# Tuning a nanobody against a nuclear transport factor 2 family protein

A glutamate flanked by two phenylalanines marks the binding site on this target, a nuclear transport factor 2 family protein from Bacteroidota. The nanobody therefore faces a negative charge right beside a patch of aromatic surface.

Target sequence: MNMYKTESEKIQEVIELYFTGLYKGKKELLEEAFHQKMQLFGDINGEPYYREVGDFLDGVAKRESPESLGEDFRMKILSLEILGNIAVTKLHVPMFEFNYFDYLLLHKINGKWTVVSKSFIHFEN

Starting nanobody: QLQLVESGGGLVQAGGSMRLSCAASRNIDNFLTGWHRQAPGKQRELVAKIFFEKIEYADSVKGRFTISRDNTKNTVYLQMNSLKVEDTAVYYCAAVDPAEMQYYWGQGTQVTVSS

Predicted complex (target, then binder):
Amino acid sequence: MNMYKTESEKIQEVIELYFTGLYKGKKELLEEAFHQKMQLFGDINGEPYYREVGDFLDGVAKRESPESLGEDFRMKILSLEILGNIAVTKLHVPMFEFNYFDYLLLHKINGKWTVVSKSFIHFEN
Amino acid sequence: QLQLVESGGGLVQAGGSMRLSCAASRNIDNFLTGWHRQAPGKQRELVAKIFFEKIEYADSVKGRFTISRDNTKNTVYLQMNSLKVEDTAVYYCAAVDPAEMQYYWGQGTQVTVSS
Repeated sequence: MNMYKTESEKIQEVIELYFTGLYKGKKELLEEAFHQKMQLFGDINGEPYYREVGDFLDGVAKRESPESLGEDFRMKILSLEILGNIAVTKLHVPMFEFNYFDYLLLHKINGKWTVVSKSFIHFEN
Repeated sequence: QLQLVESGGGLVQAGGSMRLSCAASRNIDNFLTGWHRQAPGKQRELVAKIFFEKIEYADSVKGRFTISRDNTKNTVYLQMNSLKVEDTAVYYCAAVDPAEMQYYWGQGTQVTVSS
């Protein structure tokens, strides 16, 4: 069966791996979505946040996941912009009692969309 | 990394009052903190939470319970008034570090409300 998918649909599948990896605490899904050189920066209560991607993945694997804590899945795509082989997406990632908002930067490398950068902030509520 | 120790539980008559305390082993000013409870045979449920100026209560305790925090003592309080038999539960202190995206739990304190 031949399935023809748009670039938007391919990127949404990568974002679904990202959401599921966070929600279920499965670092393998995040590894599939991420480039191994991914840069991860954020703002936590006005302070800069930085983690090596490996340390972030290890944190996801060892903590209790949102799913195991009984949180509802409420993660969603707010916007997606594609420009040739690059893309940027804004996500709402409610988890752990906070509203995280992510900007993910993606590149299409060897026919595969991969997350190369994350910049995020959180707000209460 | 962070230890939470609850105190103040015990036996109280319906209509009475009780104050729970949760002492943190270090500064928790930037943490979301709160109280959960687990009644026999039930799942753990949120009672109250506080993050800076934002406070939220479960509907079942609104108007009867008050959460507060003393940052100089790294302590979170739950004032429980007009207690009902259905408030009987083990009460757990919880804290969430937004940077590590991780829950911390105390060991719990029993609250028993007799009719």

All structures and effects on binding here are computed predictions, not measurements. Residues are numbered sequentially along each chain, without an antibody numbering scheme.

In the starting model, the glutamate, target E97, forms a salt bridge with binder K49 and a hydrogen bond with binder Y103. Its neighbours, target F96 and F98, are covered by CDR3 together with binder L32 and F51. Each candidate is built on and compared with the baseline, the best design so far.

## Candidate 1: V96P

In the model, V96P renders the binder less sticky toward the target. Binder V96, in CDR3, rests against target F96 and F98, and with proline there the complex cannot be placed reliably. Proline restricts the backbone and lacks an amide hydrogen, so it may distort the loop. The starting design remains the baseline.

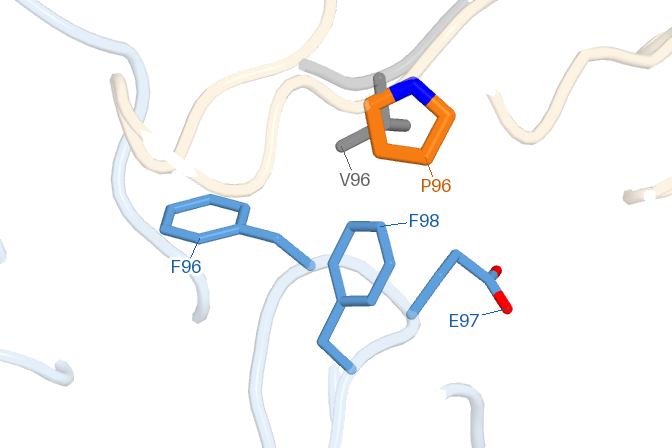
V96P, with the old side chain in gray, the new one in orange, and target F96, E97 and F98 in blue. Dashes in these pictures mark polar contacts in a single prediction; the description keeps to bonds found in a majority of the models.

## Candidate 2: V96Y

V96Y seems to diminish predicted affinity. An aromatic ring might look like a natural partner for target F96 and F98, but no dependable binding arrangement emerges. The space that valine fills may be too tight for tyrosine, and valine stays.

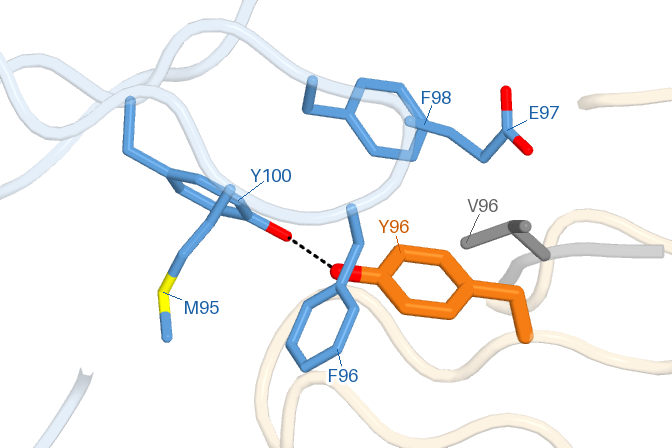
V96Y beside target M95, F96, E97, F98 and Y100.

## Candidate 3: V96A/M101V/Y103I

Following V96A/M101V/Y103I, the target is predicted to be bound worse than by the baseline. All three CDR3 residues originally touch target F96. Binder M101 also reaches target M95, Y100 and F120, while binder Y103 meets target L69 and E97.

Shrinking all three probably removes packing, though the new geometry is uncertain and no single edit can be blamed. None is kept.

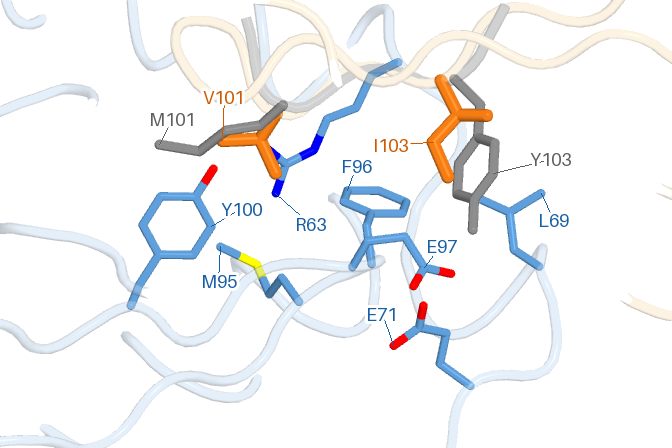
M101V and Y103I near target L69, M95, F96, E97 and Y100.

## Candidate 4: M101E

M101E makes the modelled binder less sticky and is dropped. Methionine lies among target M95, F96, Y100 and F120, a largely nonpolar group. The variant has no trustworthy placement, but a carboxylate would plausibly pay a high price for shedding water there.

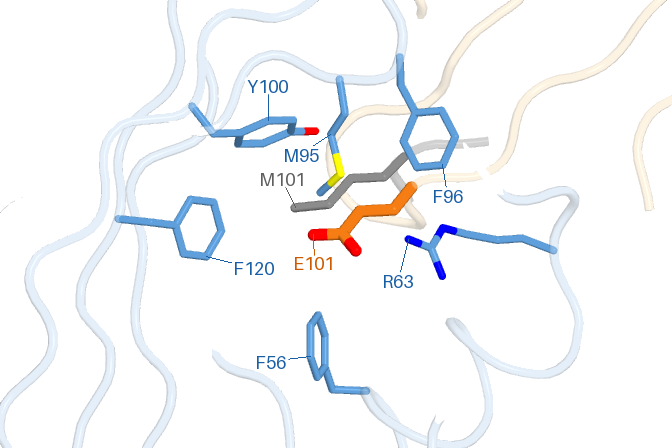
M101E among target M95, F96, Y100 and F120.

## Candidate 5: L32I

L32I appears to lower computed affinity. Binder L32, in CDR1, lies against target E97 and F98, whereas the isoleucine variant settles into no clear position. Moving the branch closer to the backbone may spoil the fit even at equal size. Leucine stays.

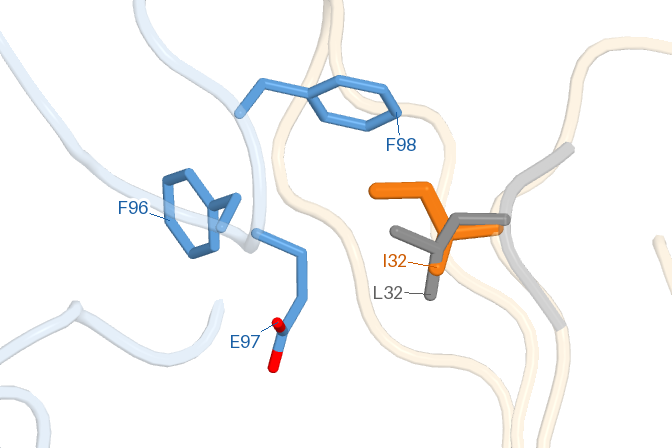
L32I, superimposed on the baseline's pose, with target F96, E97 and F98.

## Candidate 6: Y103F

After Y103F, the target is expected to be held less well than by the baseline. Binder Y103 contacts target L69, F96 and E97 and hydrogen-bonds to the last. Phenylalanine keeps the ring but lacks the hydroxyl, suggesting that the polar group matters, although the variant's structure is too uncertain to confirm this. Tyrosine is retained.

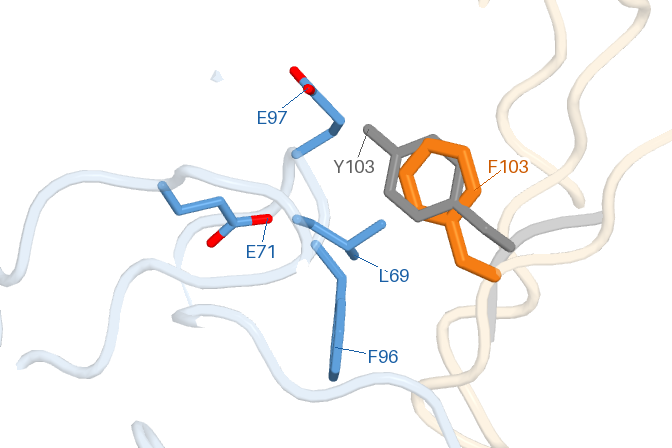
Y103F beside target L69, E71, F96 and E97.

## Candidate 7: L32K/F51Y/P98Y

L32K/F51Y/P98Y leaves the binder less sticky in the prediction. The original residues, one from each CDR, all touch target F98, and binder P98 also meets target I44 and H122. Added charge or bulk could upset this cluster, but there is no reliable structure and the three effects cannot be separated. The baseline stands.

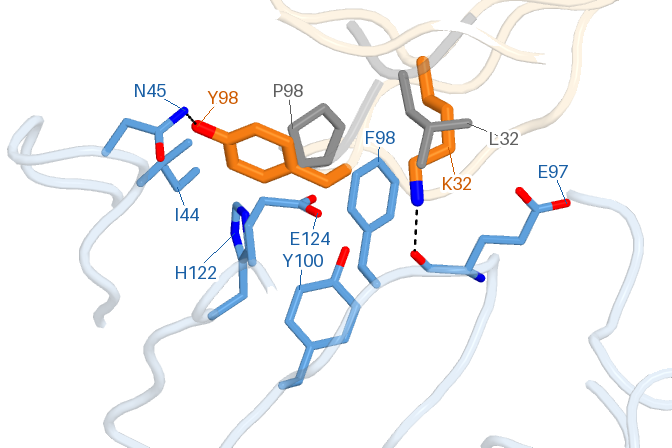
P98Y and L32K near target I44, E97, F98 and H122.

## Candidate 8: P98Q/M101Q/Q102R

P98Q/M101Q/Q102R seems to enhance predicted affinity, and this CDR3 variant becomes the baseline. Binder Q98 preserves proline's contacts with target I44, F98 and H122 and the backbone hydrogen bond to target Y100. It adds hydrogen bonds to target N45 and H122.

Binder Q101 still lies against target M95, F96 and Y100, giving up F120 but gaining a backbone hydrogen bond to target R63. Binder R102 also leans on R63, where Q102 had no lasting contact. Elsewhere, binder framework residue W105 gains a hydrogen bond to target E64, while binder K54 and Y103 lose packing against target E124 and E97, respectively.

Glutamine can pack and hydrogen-bond without bringing a charge, which may suit this mixed surface. The credit, however, belongs to the three edits together.

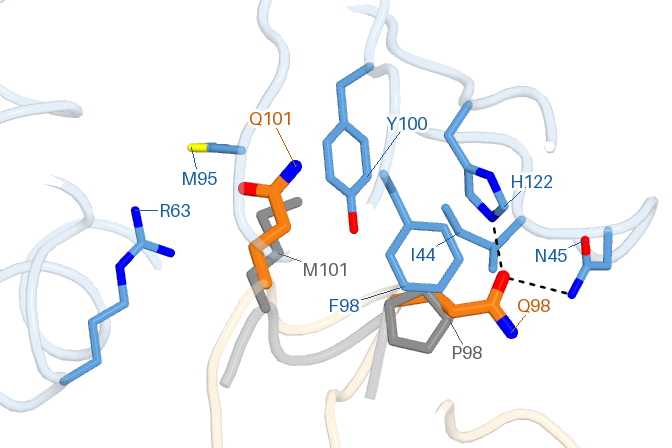
M101Q and P98Q with target I44, N45, R63, M95, F98, Y100 and H122.

## Candidate 9: F31L

Following F31L, the target is predicted to be bound better than by the baseline. Neither residue at this CDR1 position makes a consistent target contact, and binder Q98 loses its hydrogen bonds to target N45 and H122. The contacts do not explain the gain, though they suggest those two bonds are dispensable. F31L is carried forward.

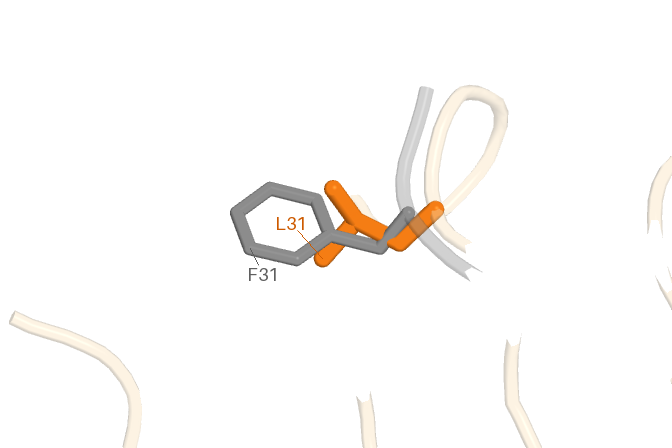
F31L, with no target residue near enough to be drawn.

## Candidate 10: L32N/D97M/E100Y

In the model, L32N/D97M/E100Y renders the binder far less sticky. In CDR3, binder D97 only grazes target Y100, and binder E100 just brushes target R51 and R63. Binder L32 sits against target E97 and F98.

No credible complex results. Losing leucine's packing or disturbing the shape of CDR3 could each be responsible, and all three edits are discarded.

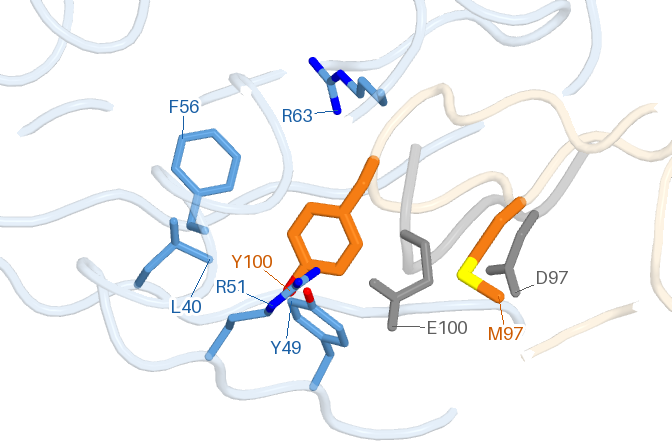
E100Y and D97M, overlaid on the baseline's pose, near target Y49, R51, F56 and R63.

## Candidate 11: F51Y

F51Y appears to raise computed affinity and joins the baseline. This CDR2 ring lies against target F98 and E124 both before and after. A hydroxyl may suit the polar surroundings of E124, but no new bond accounts for the gain. The same edit was part of candidate 7, which shows that a losing combination can contain an edit that helps in another setting.

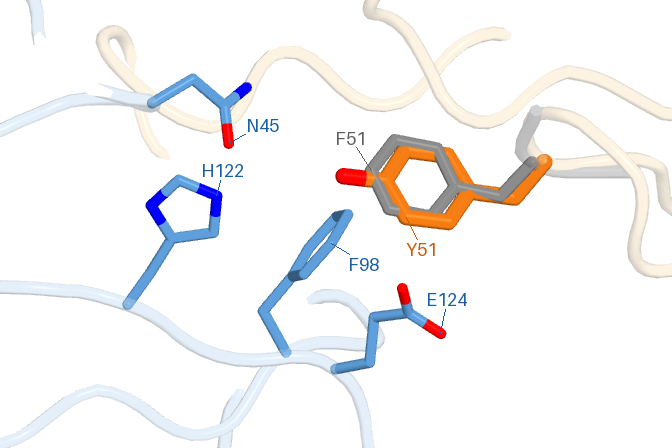
F51Y beside target N45, F98, H122 and E124.

## Candidate 12: Q101E

With Q101E, the target is expected to be bound more weakly than by the baseline. Glutamate keeps the contacts with target M95, F96 and Y100 and the backbone hydrogen bond to target R63, and it even adds a salt bridge to target K118. As with M101E, the cost of placing a charge against nonpolar surface may outweigh any benefit. Glutamine stays.

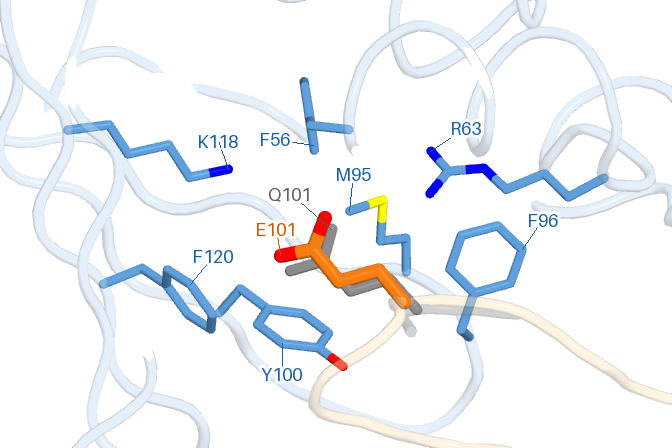
Q101E among target R63, M95, F96, Y100 and K118.

## Candidate 13: V96A

V96A makes the modelled binder much less sticky. Valine touches target F96, E97 and F98 in this baseline, whereas alanine reaches only E97. Removing two methyl groups thus costs contact with both aromatic rings, the likely reason for so large a drop. The edit is rejected.

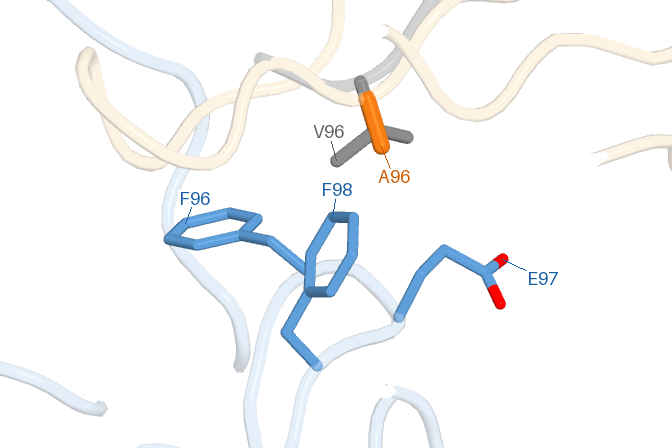
V96A facing target F96, E97 and F98.

## Candidate 14: V96E/A99L/Y103W

V96E/A99L/Y103W seems to diminish predicted affinity sharply. It puts a charge where valine met the target's phenylalanines, enlarges binder A99 beside target I44 and Y49, and replaces the tyrosine bonded to target E97. The resulting complex is poorly defined. V96E is a reasonable suspect given the other results at that position, but it is not tested alone. The baseline is unchanged.

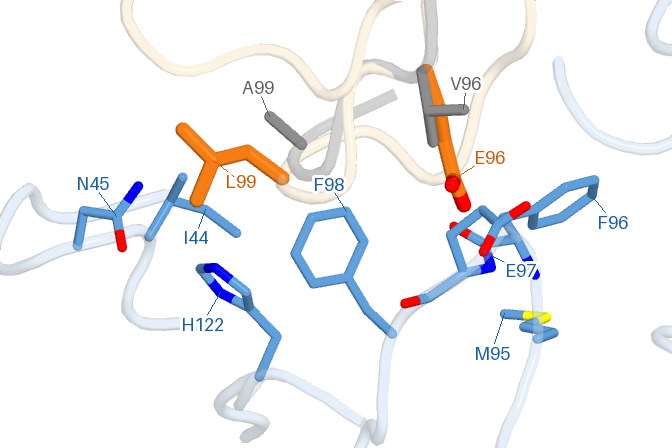
A99L and V96E, placed on the baseline's pose, near target I44, F96, E97 and F98.

## Candidate 15: Y103L

Following Y103L, the target is predicted to be bound worse than by the baseline. Leucine still touches target L69 but loses target F96 and the hydrogen bond to target E97, so it probably does only part of tyrosine's job.

Salt bridges from binder framework residue R44 to target E64 and from binder E100 to target R51 also disappear, although E100 gains a backbone hydrogen bond to target R63. Tyrosine is kept.

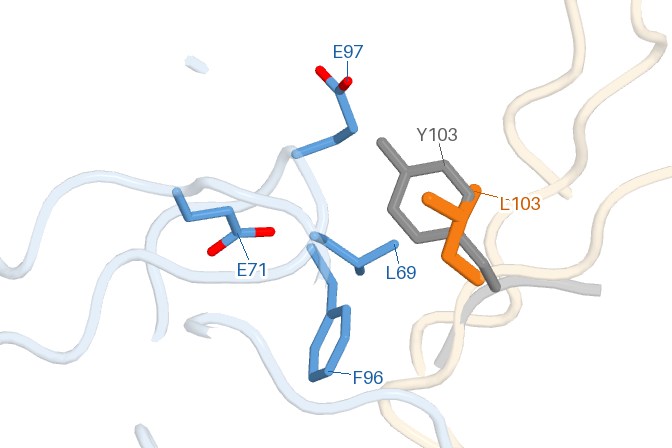
Y103L beside target L69, E71, F96 and E97.

## Candidate 16: Y103E

Y103E leaves the binder far less sticky in the prediction and is set aside. Its binding geometry is unresolved, but the edit removes the ring that covered target L69 and F96. It would also bring a negative charge near target E97, plausibly turning a hydrogen bond into repulsion.

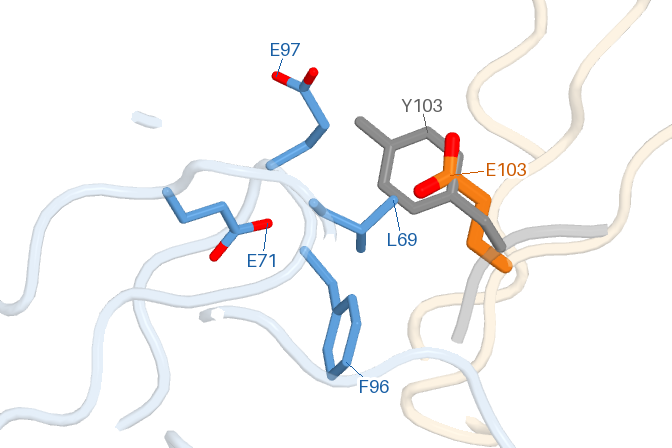
Y103E, superimposed on the baseline's pose, with target L69, E71, F96 and E97.

## Candidate 17: R102L

R102L appears to reduce computed affinity greatly and is not kept. Leucine still rests on target R63, and new hydrogen bonds link binder Y51, A99 (a backbone bond) and Q101 to target N45, Y49 and R63, respectively. However, binder R44 loses its salt bridge to target E64, and binder K54 no longer lies against target E124.

Arginine's charge may help position the binder near acidic target residues, but the local contacts do not explain the size of the loss.

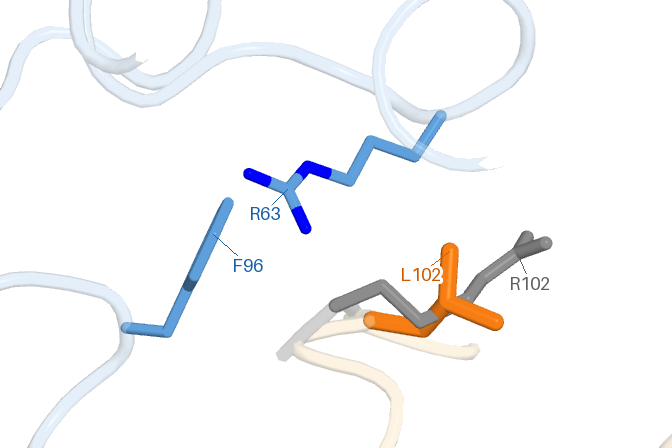
R102L next to target R63 and F96.

## The resulting design

The best design is candidate 11, which carries F31L/F51Y/P98Q/M101Q/Q102R. It is predicted to bind far better than the start, and its interface is modelled with confidence.

Final sequence: QLQLVESGGGLVQAGGSMRLSCAASRNIDNLLTGWHRQAPGKQRELVAKIYFEKIEYADSVKGRFTISRDNTKNTVYLQMNSLKVEDTAVYYCAAVDQAEQRYYWGQGTQVTVSS

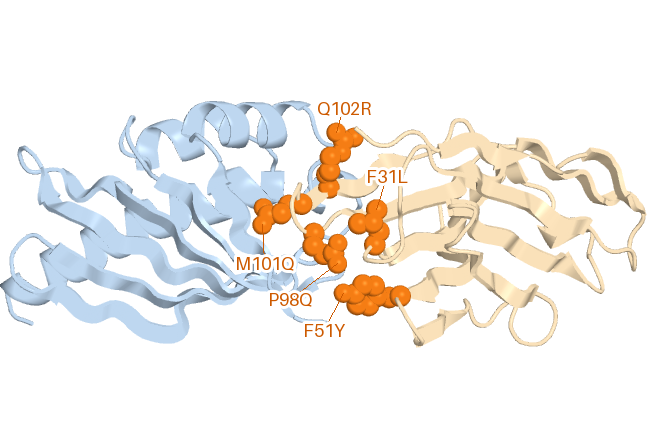
The final complex, with the target in pale blue, the binder in pale orange and the side chains changed from the start as orange spheres.

## What this target wants from a binder

The predictions favor close nonpolar cover for target F96 and F98, with polar partners for E97 between them. Binder V96 spans all three and does better than the smaller, larger or more rigid replacements tried. Binder Y103 seems to need both its ring and its hydroxyl. Leucine is preferred at binder position 32 and tyrosine at 51, while binder K49, never varied, supplies the salt bridge to target E97.

Around this core, the models favor glutamines at binder positions 98 and 101 together with arginine at 102, plus leucine at 31 for reasons the contacts leave open. Binder R44, K54 and E100 pair with the opposite charges of target E64, E124 and R51.

The predictions argue against a negative charge at binder position 101 or 103, leucine at 102, and even the conservative swaps L32I and Y103F. They favor preserving the fit around the two phenylalanines, and an extra hydrogen bond or salt bridge alone is no assurance of stronger predicted binding.